User: The target is a eukaryotic guanylate kinase.

Target sequence: MSRPIVLSGPSGTGKSTLLKKLFAEYPDTFGFSVSSTTRNARPGEVDGKDYNFVSVENFKKMIDEDKFIEWAQFSGNYYGTTVASVQQVIASGKTCILDIDMQGVKAVKNKKELNARFLFIAPPSVEDLKTRLVGRGTETDESIKKRLDAATAELEYAKTGAHDQTIVNDDLDKAYTELKNFIFEK

Starting binder: DEYEDFARRAKRIFELLKKENEILYFIYRRRYDMFQDVLRNGDEEERRAVLPEFREFIQMVIALLLIDR

Predicted starting complex, target first:
């Protein structure tokens, strides 16, 4: 049974591009947990495939029973990832990828039964990240500052040794090679 | 208003992701739905706080769509 891989890193580091390459090269290797939500299913959505649709009452019961790795509430709707949903991916013979933020990393670490491996994608520097964000020309100074503050917090957390490996994404091809080496090493 | 205008553009872009790459669509769908829930149901303070993050997320989706792989 493969160990789940928790992938984190600040916005703007090219993490999503790395994942796109990975899933294109290995379309059958990886699986993704189905989230639980309290919102109603929309037409065409299938329970157990798109989401696990649950009532607010049952969601809160699942919180009390410590069933969730992580959960969040957004404007009256709850979303969360259960331990069972990750274990279901593992049972299917696929490697589970969890693409989550720093709070999610802390939460997964508290679920030691998952035996997850932790990978952090970092920019070459905060200054390089700022340059990338400013160069897009689509964000306000306030928005850029908020993202840089969040990235700084994530980088400080990474310095504590929270992750099994850090990959600095300066050269995409090099970072992708390092990603594959981490994922496929035993 | 500006929130509704952005929500409609975001929906169109995210539907393109679903059409072009179902795996990435599935991975990012929860984050997309959470953003849309705030724009649909949130108060002005919540909408204002989330909009920059939602714009950033949609820019990432656009970048993924533009990469020819």
């Amino acid at each position: 049974m493969s160990r789940p891989i928790v992938l984190s890193g600040p916005s703007g580091t090219g993490k999503s591009t790395l994942l796109k390459k990975l899933f294109a090269e290995y379309p059958d290797t990886f699986g993704f947990s189905v989230s639980s939500t309290t919102r109603n299913a929309r037409p065409g959505e299938v329970d157990g495939k798109d989401y696990n649709f649950v009532s607010v009452e049952n969601f809160k019961k699942m919180i009390d029973e410590d069933k969730f790795i992580e959960w969040a509430q957004f404007s009256g709707n709850y979303y969360g990832t259960t331990v069972a949903s990750v274990q279901q991916v593992i049972a299917s013979g696929k490697t589970c990828i969890l693409d989550i933020d720093m709070q999610g990393v802390k939460a997964v670490k508290n679920k030691k039964e998952l035996n997850a491996r932790f990978l952090f994608i970092a920019p070459p520097s905060v200054e390089d990240l700022k340059t990338r964000l400013v160069g897009r020309g689509t964000e306000t100074d306030e928005s850029i500052k908020k993202r840089l503050d969040a990235a700084t917090a994530e980088l400080e957390y990474a310095k504590t040794g929270a992750h099994d490996q850090t990959i600095v994404n300066d050269d995409l091809d090099k970072a992708y090679t390092e990603l594959k080496n981490f994922i496929f090493e035993k | 208003d500006e929130y509704e205008d952005f929500a409609r553009r975001a929906k169109r872009i995210f539907e393109l992701l679903k059409k072009e790459n179902e795996i990435l669509y599935f991975i990012y769908r929860r984050r997309y739905d959470m953003f849309q829930d705030v724009l649909r149901n949130g108060d002005e303070e919540e909408r204002r706080a989330v909009l920059p993050e939602f714009r950033e997320f949609i820019q990432m989706v656009i970048a993924l769509l533009l990469i020819d792989r």

Expert: All structures and effects here come from computer prediction, and real binding may differ.

User: Binder E46, on helix 3, only grazes target S75. Is predicted binding gained or reduced with E to D at position 46?

Expert: Neither; it's about unchanged. The shorter D46 has no steady target contact, but there is probably little to lose here. The starting design remains the running best.

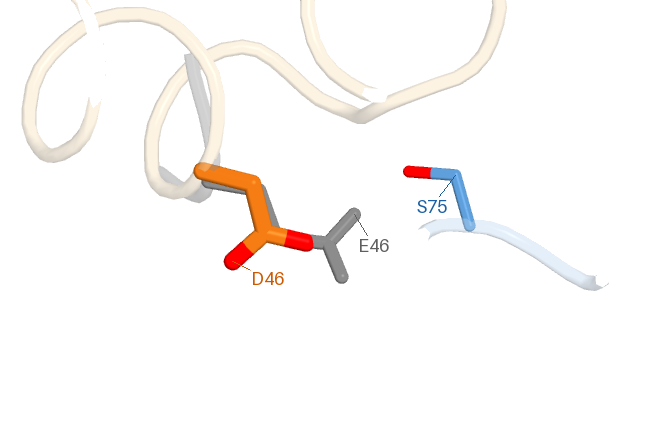
E to D at position 46 near target S75, with the old side chain gray, the new one orange and target residues blue. These views use one predicted model apiece and draw its polar contacts as dashes; some don't hold up in repeat predictions, and the text doesn't count them.

User: On helix 2, binder R29 forms salt bridges with target E45 and D50. R30 pairs with target E70, hydrogen-bonds to S35 and T81, and rests on Y79 and G80. M34 lies against target F74 and Y79. Is binding lost with R to Y at position 29, R to M at 30 and M to E at 34?

Expert: Yes, predicted binding declines sharply, and the binder has no reliable placement. Removing two charge partners while putting an acid against aromatic rings may be too much, but no single swap can be blamed.

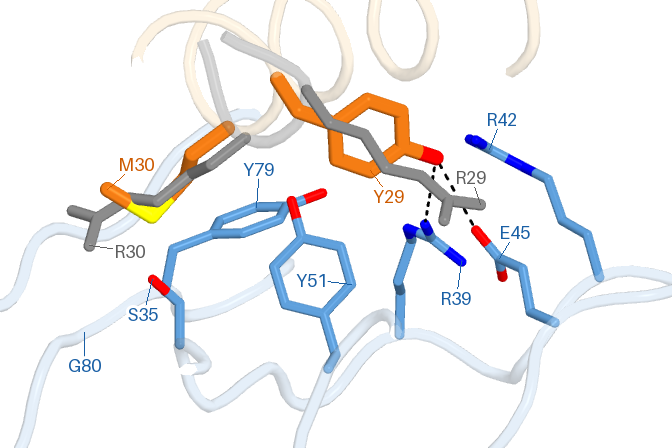
R to Y at position 29 and R to M at 30, with target S35, R39, E45 and Y79.

User: Binder F26 rests on target F32 and V34. Should F to R at position 26 keep, gain or lose binding?

Expert: Likely to keep it. R26 makes no steady target contact, which suggests the ring's packing is dispensable. The running best stands.

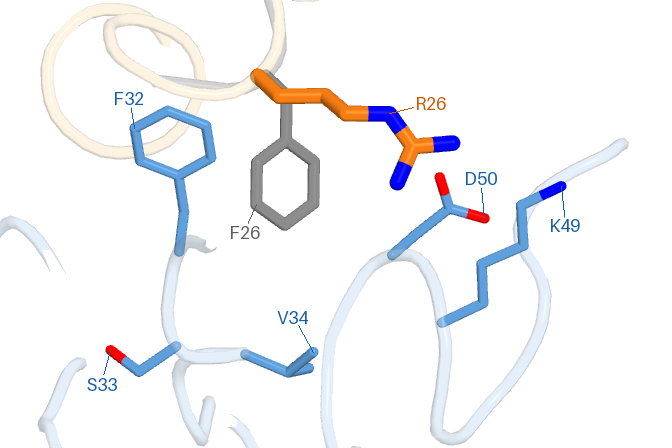
F to R at position 26, near target F32, V34 and D50.

User: Binder N21, in a loop, brushes target K20. I27 sits against target F23 and F32, and L64 against target S16 and K20, with a backbone hydrogen bond to the latter. Is binding gained or reduced with N to D at position 21, I to V at 27 and L to S at 64?

Expert: Reduced, in the prediction. D21 forms a salt bridge with target K20, but V27 reaches only F32 and S64 loses steady contact. The binder shifts: its L24 moves from target F23 to S16, its E56 loses a hydrogen bond to target S11, and its M60 leaves target S16. Shrinking two hydrophobic side chains plausibly costs more than the salt bridge returns.

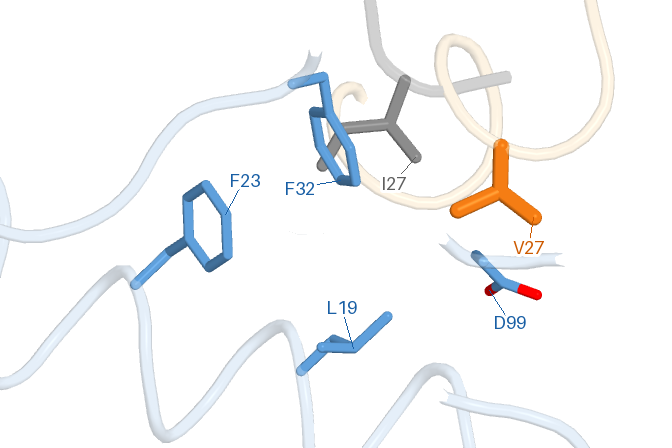
I to V at position 27, with target L19, F23, F32 and D99.

User: Is binding lost with R to T at position 30, given that arginine's links to target S35, E70 and T81?

Expert: No, it's predicted to be preserved. T30 keeps a hydrogen bond to target S35 and nestles against S35, Y51 and Y79. That close fit may make up for the missing salt bridge. The swap isn't carried forward.

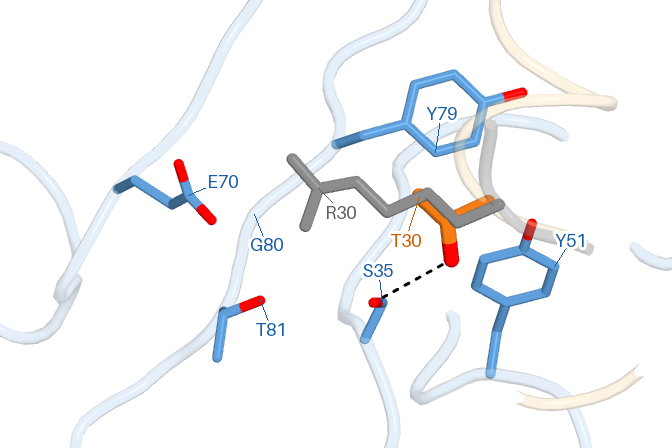
R to T at position 30, among target S35, Y51, E70, Y79 and T81.

User: Binder I27 touches target F23 and F32. Should I to L at position 27 keep, gain or lose binding?

Expert: Likely to gain binding, and this becomes the running best. L27 touches the same two rings, while binder F26 loosens from target F32, so the contacts don't explain the gain. Leucine generally suits a helix better than isoleucine, and its shape may fit the rings better.

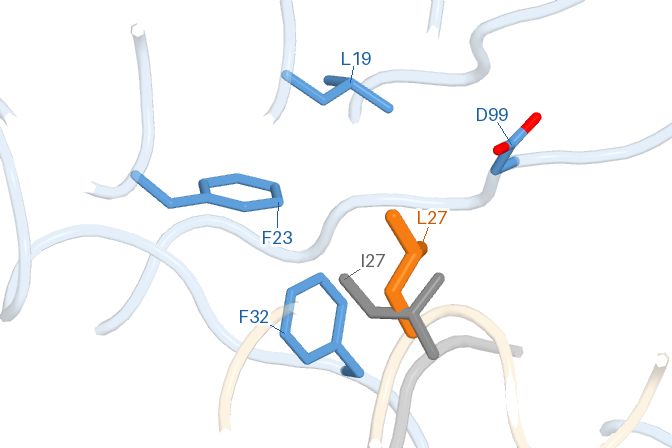
I to L at position 27, with target L19, F23, F32 and D99.

User: Binder N41 skims target S75 and N77. Is binding gained or reduced with N to D at position 41?

Expert: Neither; the prediction is about level. D41 just grazes target S75, and its charge finds no partner. The running best stays.

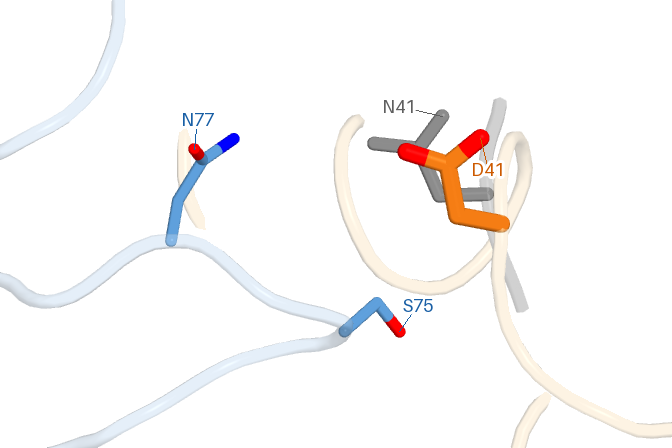
N to D at position 41, near target S75 and N77.

User: Binder F26 now only brushes target F32 and D50, M34 lies on target F74 and Y79, and Q59 has no steady contact. Is binding lost with F to R at position 26, M to Q at 34 and Q to E at 59?

Expert: No, a gain is predicted, and all three join L27 in the running best. R26 rests on target F32, Q34 keeps both aromatic contacts, and E59 lightly touches target R136 and T138. Binder R29 trades a hydrogen bond to the target's D50 backbone for a salt bridge with E45, moving near R39. Better charge matching may help, but credit can't be divided; R26 alone made no clear difference in the starting design.

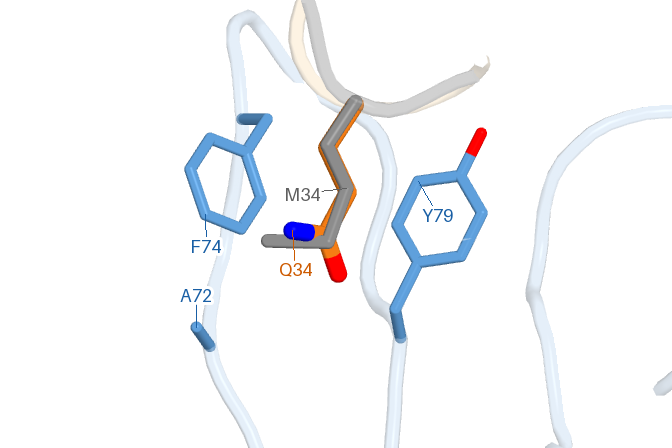
M to Q at position 34, with target A72, F74 and Y79.

User: Binder R29 pairs with target E45 and D50 but sits near the positive R39. Should R to H at position 29 keep, gain or lose binding?

Expert: Likely to keep it. H29 hydrogen-bonds to and leans on target Y51, which binder R30 now touches too. These contacts and reduced repulsion may offset the lost salt bridges. The running best keeps R29.

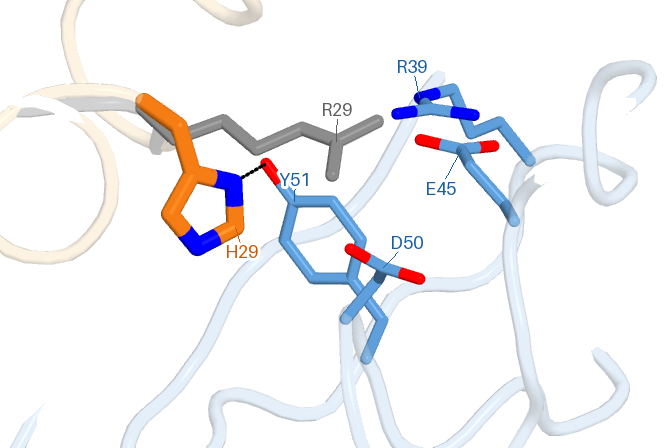
R to H at position 29, among target R39, E45, D50 and Y51.

User: Binder Q36 has no steady target contact. Is binding gained or reduced with Q to R at position 36?

Expert: Neither; it's computed to be much the same. R36 lies against target R42, where added contact and like-charge repulsion may cancel. It isn't retained.

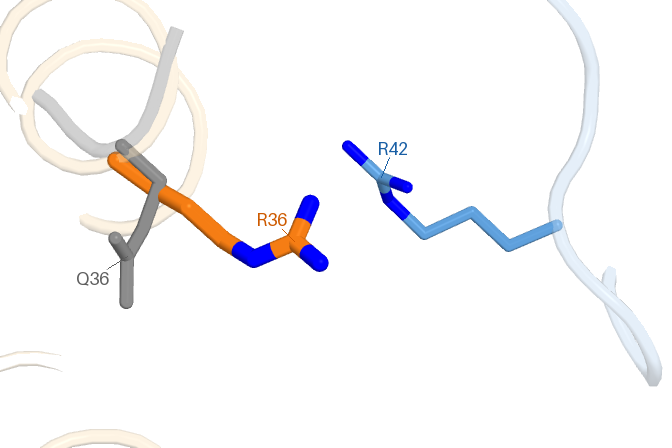
Q to R at position 36, beside target R42.

User: Binder F57 also lacks steady target contact. Is binding lost with F to L at position 57?

Expert: No, it's expected to hold. L57 stays clear of the target too, probably why it matters little. Elsewhere, binder L27 picks up target D99, and binder D68 loses its salt bridge with target K20. The running best is unchanged.

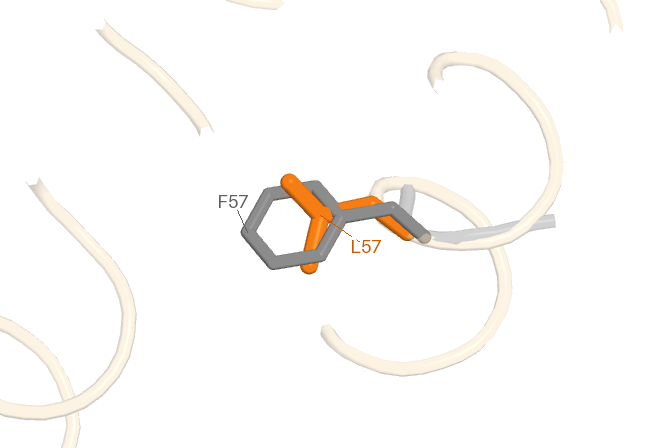
F to L at position 57, with no target residue close enough to draw.

User: Binder I23 touches target F23 and F32, R30 has its links to target S35, E70 and T81, and Q36 is free. Should I to Q at position 23, R to M at 30 and Q to R at 36 keep, gain or lose binding?

Expert: Likely to keep it. Q23 covers the same rings, M30 rests on target S35 and Y79, and R36 meets target R42. Binder R26 adds a hydrogen bond to the target's F32 backbone, and binder L27 adds contact with target F23 and D99. As with threonine, packing at position 30 seems able to stand in for the salt bridge. None of these carries forward.

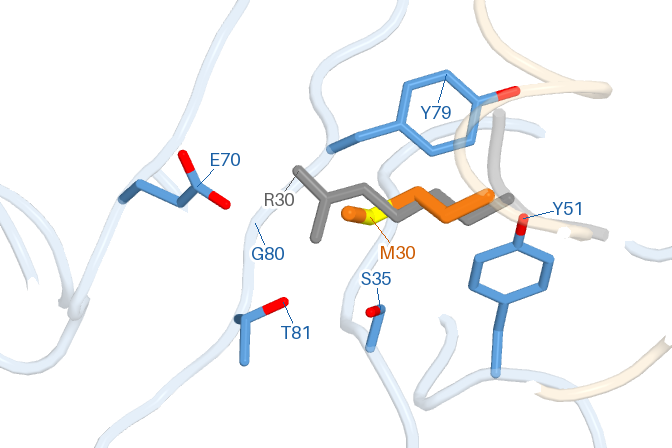
R to M at position 30, among target S35, E70, Y79 and T81.

User: Binder N21 grazes target K20, A49 grazes target K146, and I67 rests on target T17. Is binding gained or reduced with N to E at position 21, A to E at 49 and I to L at 67?

Expert: Neither; predicted binding barely moves. E21 and E49 form salt bridges with target K20 and K146, respectively. L67 touches target T17 and K20, with a backbone hydrogen bond to K20. However, binder D68 loses its own bridge to that lysine, and exposed charge pairs may add little in water. The running best stands.

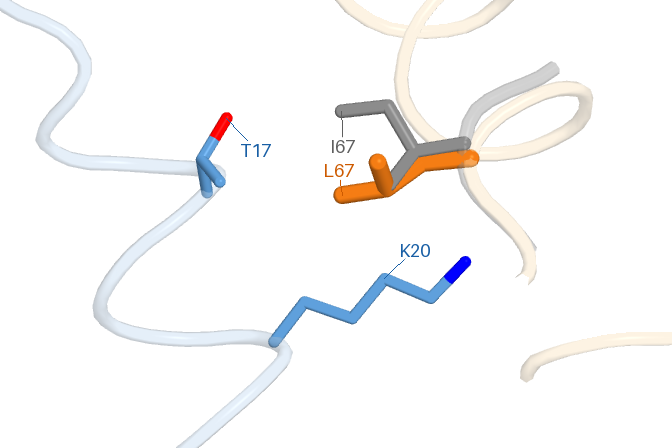
I to L at position 67, with target T17 and K20.

User: Binder D1 and Q36 have no steady target contact, while I23 lies on target F23 and F32. Is binding lost with D to S at position 1, I to Q at 23 and Q to R at 36?

Expert: No, it's preserved in the prediction. S1 stays free, R36 meets target R42, and binder L27 again gains target F23 and D99. Q23 keeps both rings, suggesting that glutamine's carbon chain provides enough packing. These swaps aren't kept.

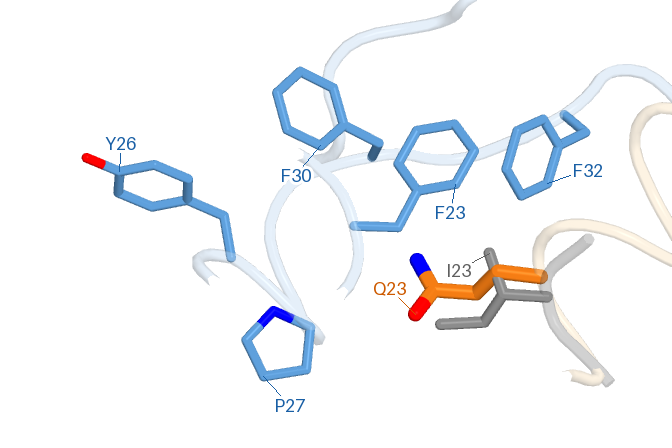
I to Q at position 23, near target F23, P27 and F32.

User: Binder D33, near target E45, forms salt bridges with target R39 and R42, hydrogen-bonds to Y51 and touches Y79. Should D to M at position 33 keep, gain or lose binding?

Expert: Likely to lose binding. M33 touches target R42 and Y51, but the salt bridges and hydrogen bond vanish. Binder D37 also loses its hydrogen bond to target N77 and its packing on N77 and Y79. The aspartate appears to anchor a polar network that a hydrophobic side chain can't sustain, and the running best keeps it.

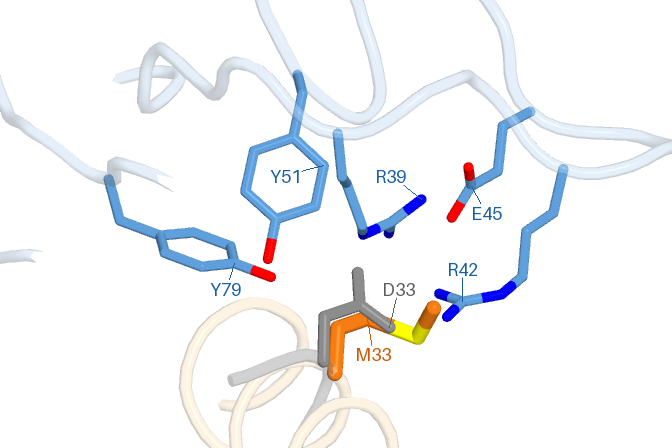
D to M at position 33, among target R39, R42, Y51 and Y79.

User: Binder I67 rests on target T17. Is binding gained or reduced with I to L at position 67 alone?

Expert: Neither; it's expected to stay similar. L67 only brushes target T17 and K20, so snug packing here seems unnecessary. I67 stays.

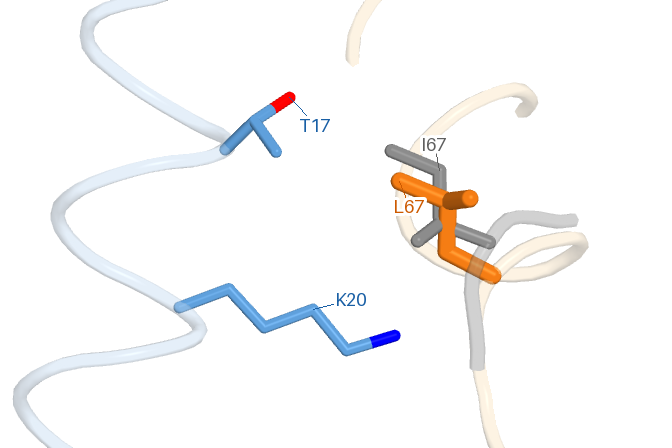
I to L at position 67, beside target T17 and K20.

User: Binder D33 pairs with target R39 and R42, Q34 lies on target F74 and Y79, and E53 skims target K146. Is binding lost with D to E at position 33, Q to D at 34 and E to M at 53?

Expert: Yes, predicted binding falls steeply, leaving no dependable bound arrangement. The longer E33 may misalign its charge, and D34 may be poorly suited to the aromatic rings. Both variants with an acid at position 34 fare very badly, though neither isolates it.

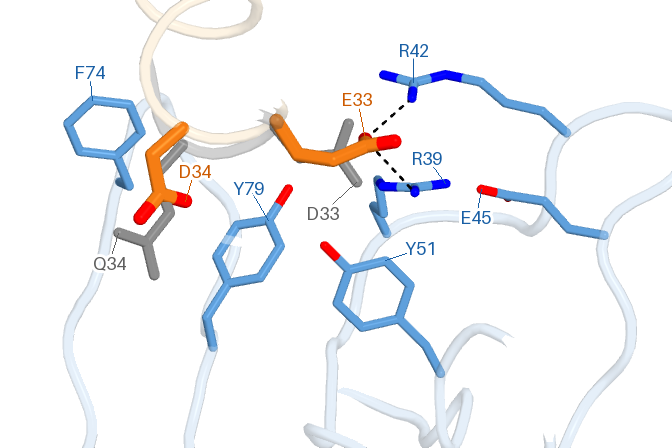
D to E at position 33 and Q to D at 34, with target R39, R42, F74 and Y79.

User: Which design comes out best, and what does this target want?

Expert: The best carries F to R at position 26, I to L at 27, M to Q at 34 and Q to E at 59. It is predicted to bind better than the start, with a confidently modelled interface.

Final binder: DEYEDFARRAKRIFELLKKENEILYRLYRRRYDQFQDVLRNGDEEERRAVLPEFREFIEMVIALLLIDR

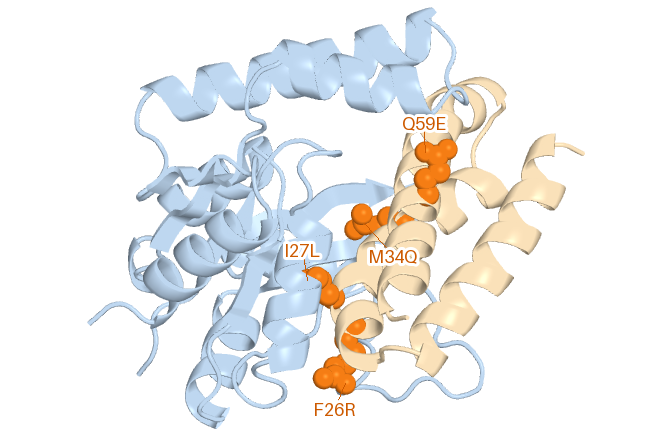
The final complex, with the target pale blue, the binder pale orange and side chains that differ from the start as orange spheres.

The predictions favor a polar core on binder helix 2: aspartate at 33 facing target R39, R42 and Y51, with D37 engaging target R42, N77 and Y79. Around it, binder R29, R30 and R31 pair with target acids, although 29 tolerates histidine and 30 tolerates threonine or methionine.

They also favor uncharged side chains over the target's aromatic patches: leucine at 27 and isoleucine or glutamine at 23 toward target F23 and F32, supported by binder L24, and glutamine or methionine at 34 on target F74 and Y79. On helix 3, binder E56 pairs with target R147, while M60 and L64 cover target S16.

Extra charges at the rim generally bring little predicted benefit. Avoid trading D33 for a hydrophobic residue and, on the weaker evidence of combined swaps, avoid an acid at 34 or shrinking 27 and 64 together.